# Refining a nanobody against Ras suppressor protein 1

Target, Ras suppressor protein 1 (RSU1): SKSLKKLVEESREKNQPEVDMSDRGISSMLDVNGLFSLAHITQLVLSHNKLTTVPPNVAELKNLEVLNFFNNQIEELPTQISSLQKLKHLNLGMNRLNTLPRGFGSSRLLEVLELTYNNLNEHSLPGNFFYLTTLRALYLSDNDFEILPPDIGKLTKLQILSLRDNDLISLPKEIGELTQLKELHIQGNRLTVLPPELGNLDLTGQKQVFKAENNPWVTPIADQFQLGVSHVFEYIRSETYKYLYGRHMQANPEPPKKNNDKSKKISRKPLAAKNK

Starting nanobody, numbered sequentially along its chain: QGQLVESGGGLVQPGGSLRLSCADAGDTFDLYAMAWYRQAPGKERELVARIYYGGRTNYADSVKGRFTISRDNAKSTLYLQMNSLKPEDTAMYYCAATLYTEWDLRPSEYDYWGQGTRVTVSA

Here is the predicted structure of the unmutated complex.
Amino acid sequence: SKSLKKLVEESREKNQPEVDMSDRGISSMLDVNGLFSLAHITQLVLSHNKLTTVPPNVAELKNLEVLNFFNNQIEELPTQISSLQKLKHLNLGMNRLNTLPRGFGSSRLLEVLELTYNNLNEHSLPGNFFYLTTLRALYLSDNDFEILPPDIGKLTKLQILSLRDNDLISLPKEIGELTQLKELHIQGNRLTVLPPELGNLDLTGQKQVFKAENNPWVTPIADQFQLGVSHVFEYIRSETYKYLYGRHMQANPEPPKKNNDKSKKISRKPLAAKNK
Amino acid sequence: QGQLVESGGGLVQPGGSLRLSCADAGDTFDLYAMAWYRQAPGKERELVARIYYGGRTNYADSVKGRFTISRDNAKSTLYLQMNSLKPEDTAMYYCAATLYTEWDLRPSEYDYWGQGTRVTVSA
Repeated sequence: SKSLKKLVEESREKNQPEVDMSDRGISSMLDVNGLFSLAHITQLVLSHNKLTTVPPNVAELKNLEVLNFFNNQIEELPTQISSLQKLKHLNLGMNRLNTLPRGFGSSRLLEVLELTYNNLNEHSLPGNFFYLTTLRALYLSDNDFEILPPDIGKLTKLQILSLRDNDLISLPKEIGELTQLKELHIQGNRLTVLPPELGNLDLTGQKQVFKAENNPWVTPIADQFQLGVSHVFEYIRSETYKYLYGRHMQANPEPPKKNNDKSKKISRKPLAAKNK
Repeated sequence: QGQLVESGGGLVQPGGSLRLSCADAGDTFDLYAMAWYRQAPGKERELVARIYYGGRTNYADSVKGRFTISRDNAKSTLYLQMNSLKPEDTAMYYCAATLYTEWDLRPSEYDYWGQGTRVTVSA
């Protein structure tokens, strides 16, 4: 494979818009000489490296549309990440994030945000997170969310929402405001009931996906899942269910216990070169 | 449920070419990472080629230089151009999609699969 120096030189000389530095053992972006001078690039891949931080210099790459930090050890991001005004796809999956920086929601074109396999919870999201109203896909799987903030309803362009394998005890009624949603993944949580407003969405057709297994659903809902997803949606739209839901929320029952076995949250490992 | 539908398989002589297509009827095609897998009789499914968000590609060693994966987001279609075909390329070819854009998944970990299209390369 080419050295990092040659990759940078080639991009500069040939005006190549895409730079792939995946799986190079990189511990710091600052060690890659000339990287931040590549103002022309639209795509930078740094997946499968050893990064623990991202320097503010990332903001110098003003034309980035795709920025990929998948499978690193990143613990924090600089506030300057949000100044990447052309960014459409940001992949931070499989890192060590427990918070997102202040002002993160200032990215005006972001369509895909991948945060799977981090240490995030509802308190990790900055105040302007839900200003990311251009999002079409939000992946929050394998984190530590216990609730989904009601402001999720502001992300009205969302087509894919994945909340798989969190610690969710409820979904907010505002989930029903996501009228463009085509895929909802809520499997592997601590959910016992669904908000009736979810019934406002069309998630039962052949073009849609609703995955909700491995939750401690109350018996009336569990019975509907055995019949099929269309039966679940018919049921949660019914007056019978709205009454049950109201009683359930009024009773405020103790949530099911968390699964303290963390091994499932890291069960997917990157399949390195062996799968080539 | 048939969100992904493959086509373009057939019978071809060694050295020949085929172009496989995988059409996605849904509205989220451009949000997926996609791959072609193949399965010969009596063998495990194996990766043929993968395409990530943004157009990066990865190929199995056995097909490098002969096969090309591509996608047309406007037509919601994934392609596999197969050149210089060999009898050992004979298999059922499957299109697969996942929500994770950089994840090297085993076949059991992909979110969506097509039904497959058969490719036979006979001497």

All structures and binding outcomes here are computed predictions, not measurements.

## Round 1: A33V/Y52T

Carrying A33V/Y52T, the nanobody is predicted to bind less well than the starting design, which remains the baseline. Neither position holds a steady target contact before or after, yet CDR3 loses hydrogen bonds to target R164 and N91, suggesting an indirect effect on loop placement.

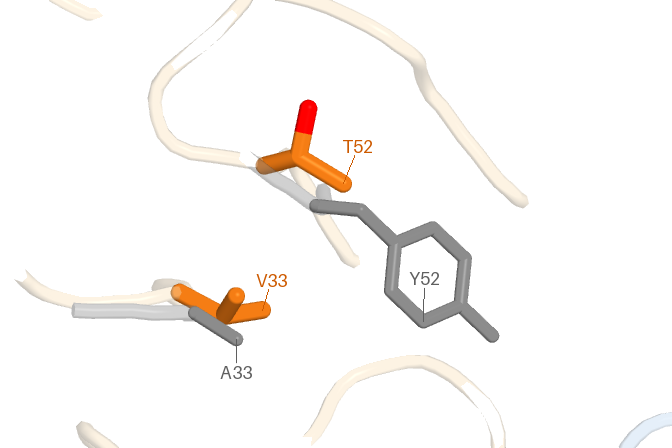
A33V and Y52T, with old side chains gray and new ones orange; target residues, otherwise blue, are too distant to appear. Dashes in these pictures mark polar contacts in a single prediction; some don't hold up in repeat predictions, and the text doesn't count them.

## Round 2: G54E/D104R/R106L

The predicted binding outlook for G54E/D104R/R106L is neutral, so the baseline stays. In CDR2, E54 adds contacts with target Q43, V66 and N68. In CDR3, R104 forms backbone hydrogen bonds with target K269 and P270, while L106 sits free. Lost CDR1 packing against target I160 and K182 may offset these gains.

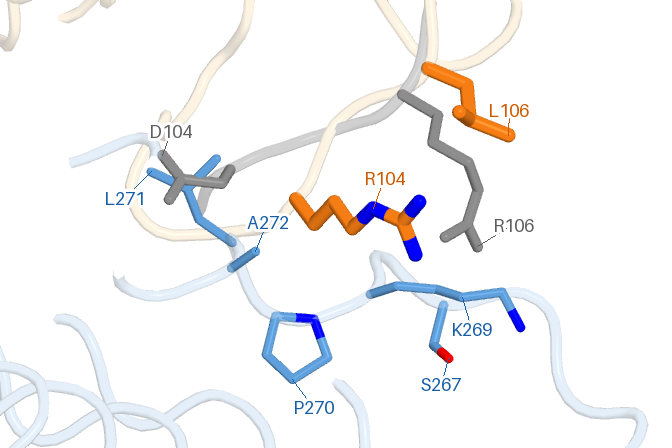
D104R and R106L beside target S267, K269, P270 and L271.

## Round 3: W103P

Following W103P, predicted binding is enhanced, and this becomes the baseline. The CDR3 tryptophan lay against target F70, M94, Y117 and R268, whereas proline has no lasting contact. The contacts do not explain the gain; proline's restricted backbone may favor a useful loop shape.

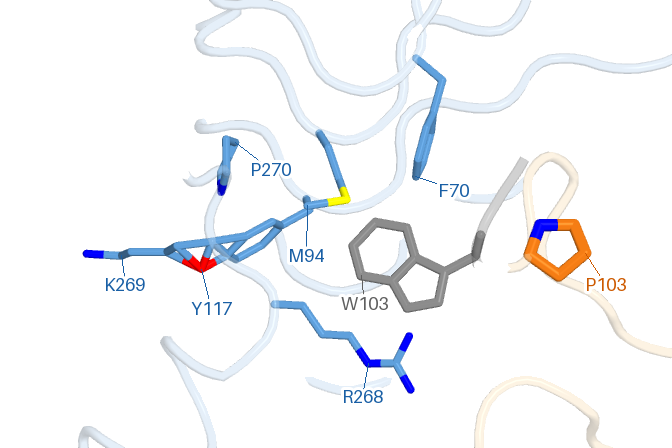
W103P near target F70, M94, Y117 and R268.

## Round 4: G54L/P103W

With G54L/P103W, modelled binding is essentially unchanged, and neither substitution is kept. L54 trades a backbone hydrogen bond to target Q43 for packing against V66 and H89, and W103 meets target H48 and F70 in a shifted pose. Leucine's nonpolar contacts may compensate for losing proline.

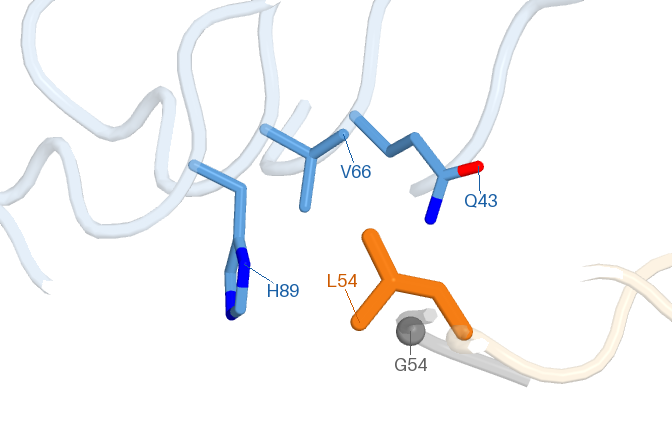
G54L with target Q43, V66 and H89.

## Round 5: Y53Q/L99K/Y100D

For Y53Q/L99K/Y100D, the computed outlook is negative. The pose moves, Q53 gives up tyrosine's contacts with target E111 and V112, and K99 loses target I160. D100 gains a salt bridge to target K269 but loses the bond to R164 and approaches negatively charged E114. Reduced packing and charge repulsion are both plausible causes.

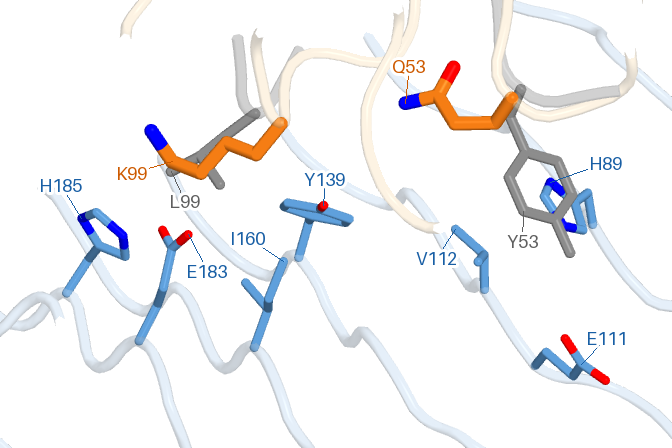
Y53Q and L99K among target H89, V112, Y139, I160 and H185.

## Round 6: D104W

After D104W, predicted binding is slightly enhanced, and the substitution joins W103P in the baseline. Aspartate had no stable contact here, and tryptophan only grazes target L271. The benefit may arise elsewhere, as nanobody Q3 engages target Q206 and nanobody Y112 settles against target E183.

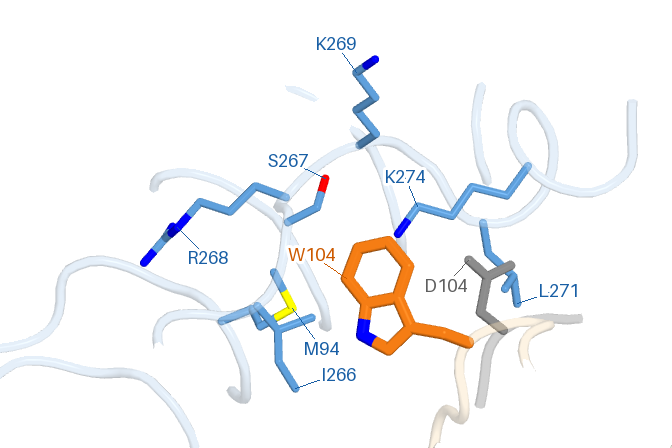
D104W near target R268, K269 and L271.

## Round 7: D27F/Y52T

Carrying D27F/Y52T, the nanobody is predicted to bind far less well than the baseline. In CDR1, D27 formed a salt bridge with target K182; uncharged phenylalanine cannot, and merely brushes target E183, K207 and V209 as the pose shifts. T52 stays out of contact. The broken charge pair probably matters, though Y52T may share the cost.

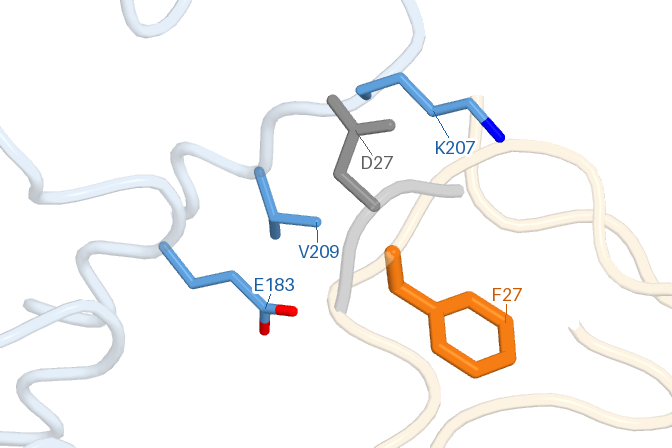
D27F near target E183, K207 and V209, with the old nanobody laid onto the new pose.

## Round 8: G26Q

The predicted outlook for G26Q is probably negative, so glycine stays. Glutamine rests against target K207, which glycine only skimmed, but neighboring nanobody D27 loses its packing with target K182. Glycine's flexibility may help position CDR1.

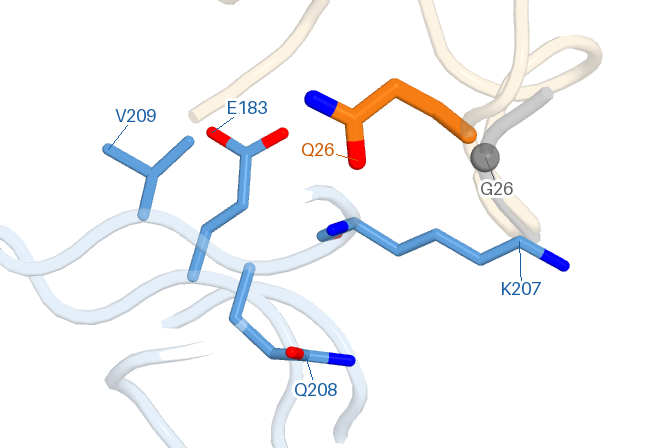
G26Q beside target E183, K207, Q208 and V209.

## Round 9: D27F/L105D

Following D27F/L105D, computed binding is reduced and the pose changes. F27 again forfeits the salt bridge to target K182, while nanobody position 105 moves from target K274 to N275. A second setback with a different partner substitution strengthens the case for D27.

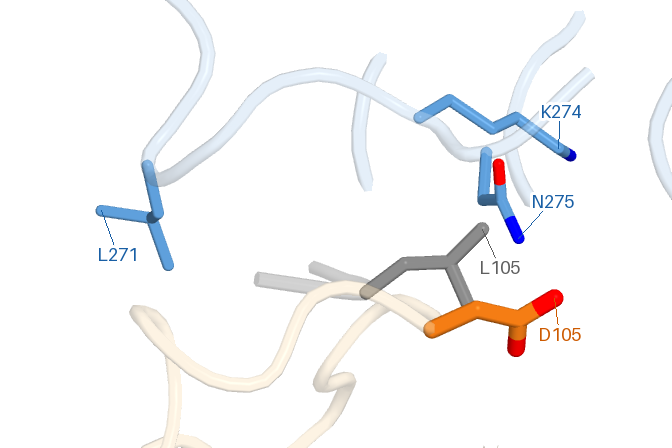
L105D with target L271, K274 and N275.

## Round 10: G54E/W104R/L105D/R106L

With G54E/W104R/L105D/R106L, predicted binding improves, and all four substitutions enter the baseline. In a shifted pose, E54 keeps the backbone bond to target Q43 and adds packing against Q43 and V66. R104 hydrogen-bonds to the target K269 backbone and leans on L271, despite the nearby positive charge of R268.

D105 and L106 have no persistent contacts, but replacing R106 removes a like-charge encounter with target K274. Three of these residues appeared together in round 2 without benefit, so context seems to matter.

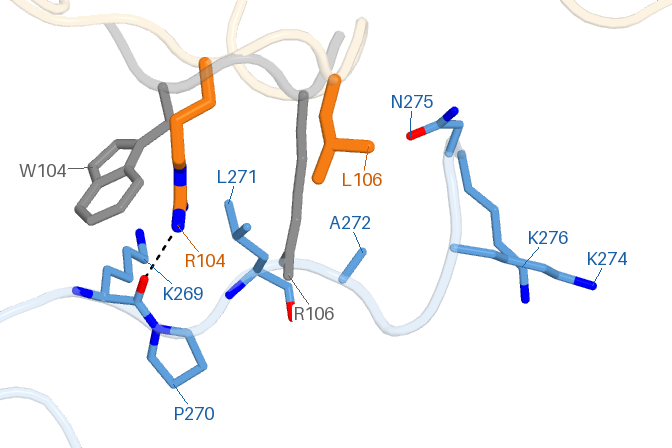
W104R and R106L alongside target K269, L271 and K274.

## Round 11: Y52T/P103G/R104W

The modelled outlook for Y52T/P103G/R104W is negative. As the pose shifts, W104 contacts target F70 in place of K269 and L271. Positions 52 and 103 remain off the target, though glycine may loosen a loop that proline restrained.

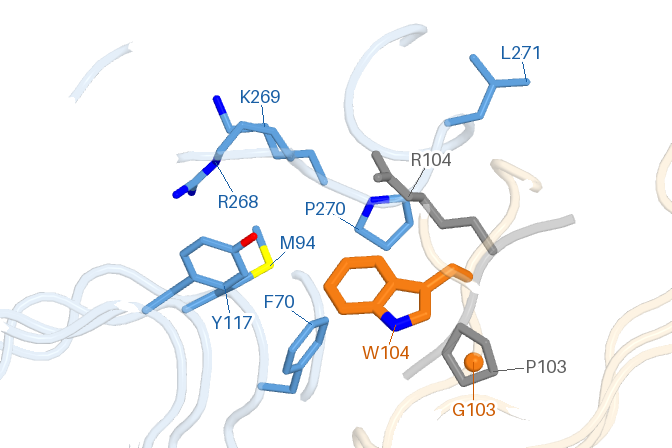
P103G and R104W near target F70, R268, K269 and L271.

## Round 12: Y52T/R104W

After Y52T/R104W, predicted binding is reduced even with P103 retained. W104 lies along target K269, P270 and L271 but lacks arginine's hydrogen bond. T52 still has no partner, and nanobody E54 loses its backbone bond to target Q43, hinting at a disturbed CDR2.

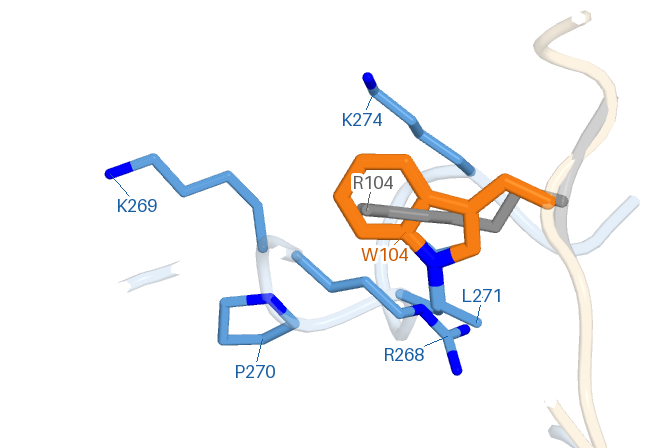
R104W beside target R268, K269, P270 and L271.

## Round 13: R104T

Carrying R104T, the nanobody is expected to bind about as well as the baseline, which keeps arginine. Threonine preserves the contact with target L271 while shedding both the bond to K269 and the repulsion from R268. These effects may cancel.

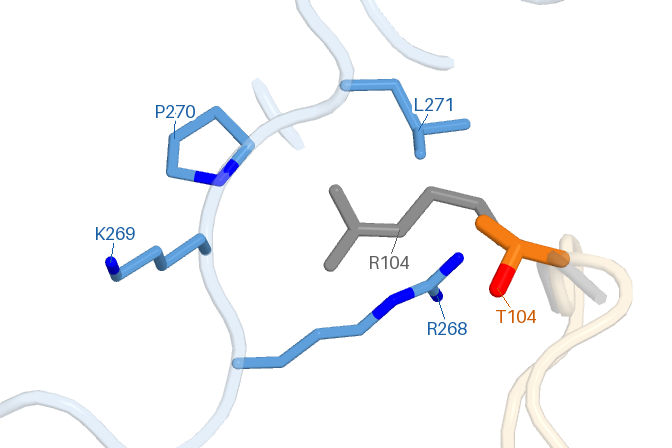
R104T with target R268, K269, P270 and L271.

## Round 14: L31F/Y52T/R104W

For L31F/Y52T/R104W, the predicted outlook is neutral, and the baseline holds. F31 retains leucine's contacts with target R136, A137 and I160 and also reaches V112 and Q159. W104 meets target H48 and R268 through P270, while T52 remains unengaged. Only L31F distinguishes this design from round 12, suggesting that the larger ring recovers what Y52T/R104W costs.

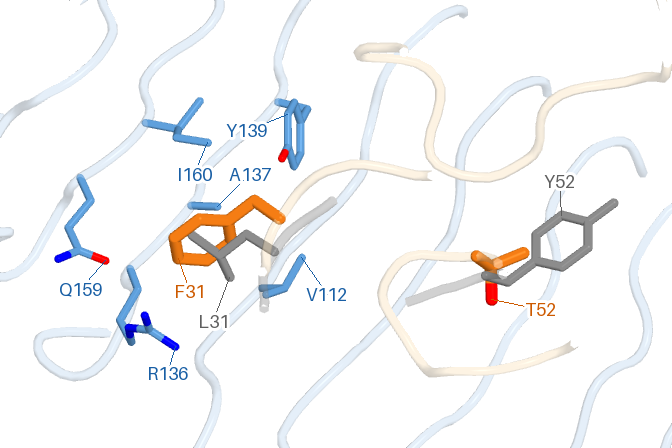
L31F and Y52T with target V112, R136, A137, Q159 and I160.

## Round 15: Y52T/Y100W

Following Y52T/Y100W, computed binding is slightly reduced, and the pair is dropped. W100 replaces a glancing contact with target R164 by packing against T116 and R268. T52 adds no contact, and nanobody E54 again loses its bond to target Q43, which may outweigh the new packing.

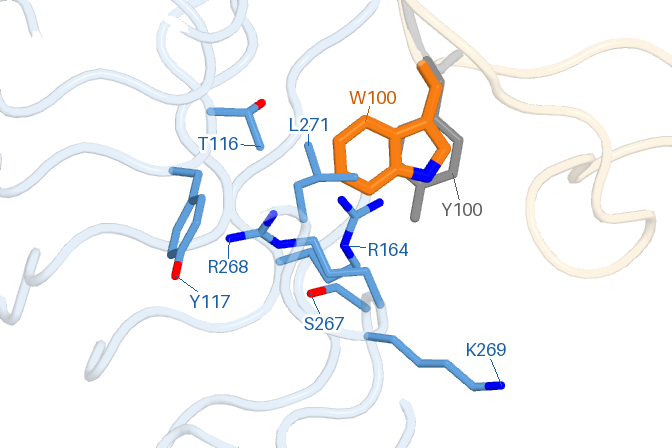
Y100W among target T116, R164 and R268.

## What this target wants from a binder

The best design, from round 10, carries G54E/W103P/D104R/L105D/R106L relative to the start. It is predicted to bind far better than the starting nanobody, with a confidently modelled interface.

Final sequence: QGQLVESGGGLVQPGGSLRLSCADAGDTFDLYAMAWYRQAPGKERELVARIYYEGRTNYADSVKGRFTISRDNAKSTLYLQMNSLKPEDTAMYYCAATLYTEPRDLPSEYDYWGQGTRVTVSA

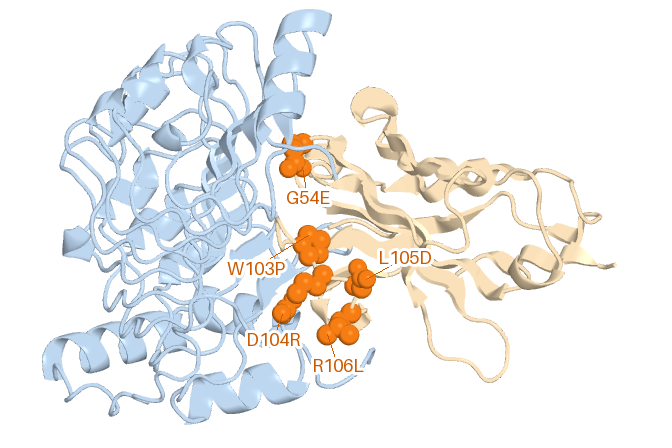
The final complex, with the target pale blue, the nanobody pale orange and side chains that differ from the start as orange spheres.

The predictions favor an acidic CDR1, with D27 and D30 pairing with target K182 and R136. Nonpolar L31 and L99 cover the target patch around A137, Y139 and I160, and position 31 also accommodates phenylalanine. Nanobody Y32 and Y112 hydrogen-bond to target E183.

In CDR2, the favored design places aromatic Y53 against target H89 and the E54 side chain against target Q43 and V66. In CDR3, polar T101 bonds to target N91 and E114, and E102 to target H48 and N68. Proline is favored at 103 despite contributing no contact, while arginine and threonine serve similarly at 104, beside target L271.

The predictions discourage D27F, the Y53Q/L99K/Y100D combination and probably G26Q. They also favor keeping Y52: no design with threonine there improves on its baseline, although that substitution is never tested alone.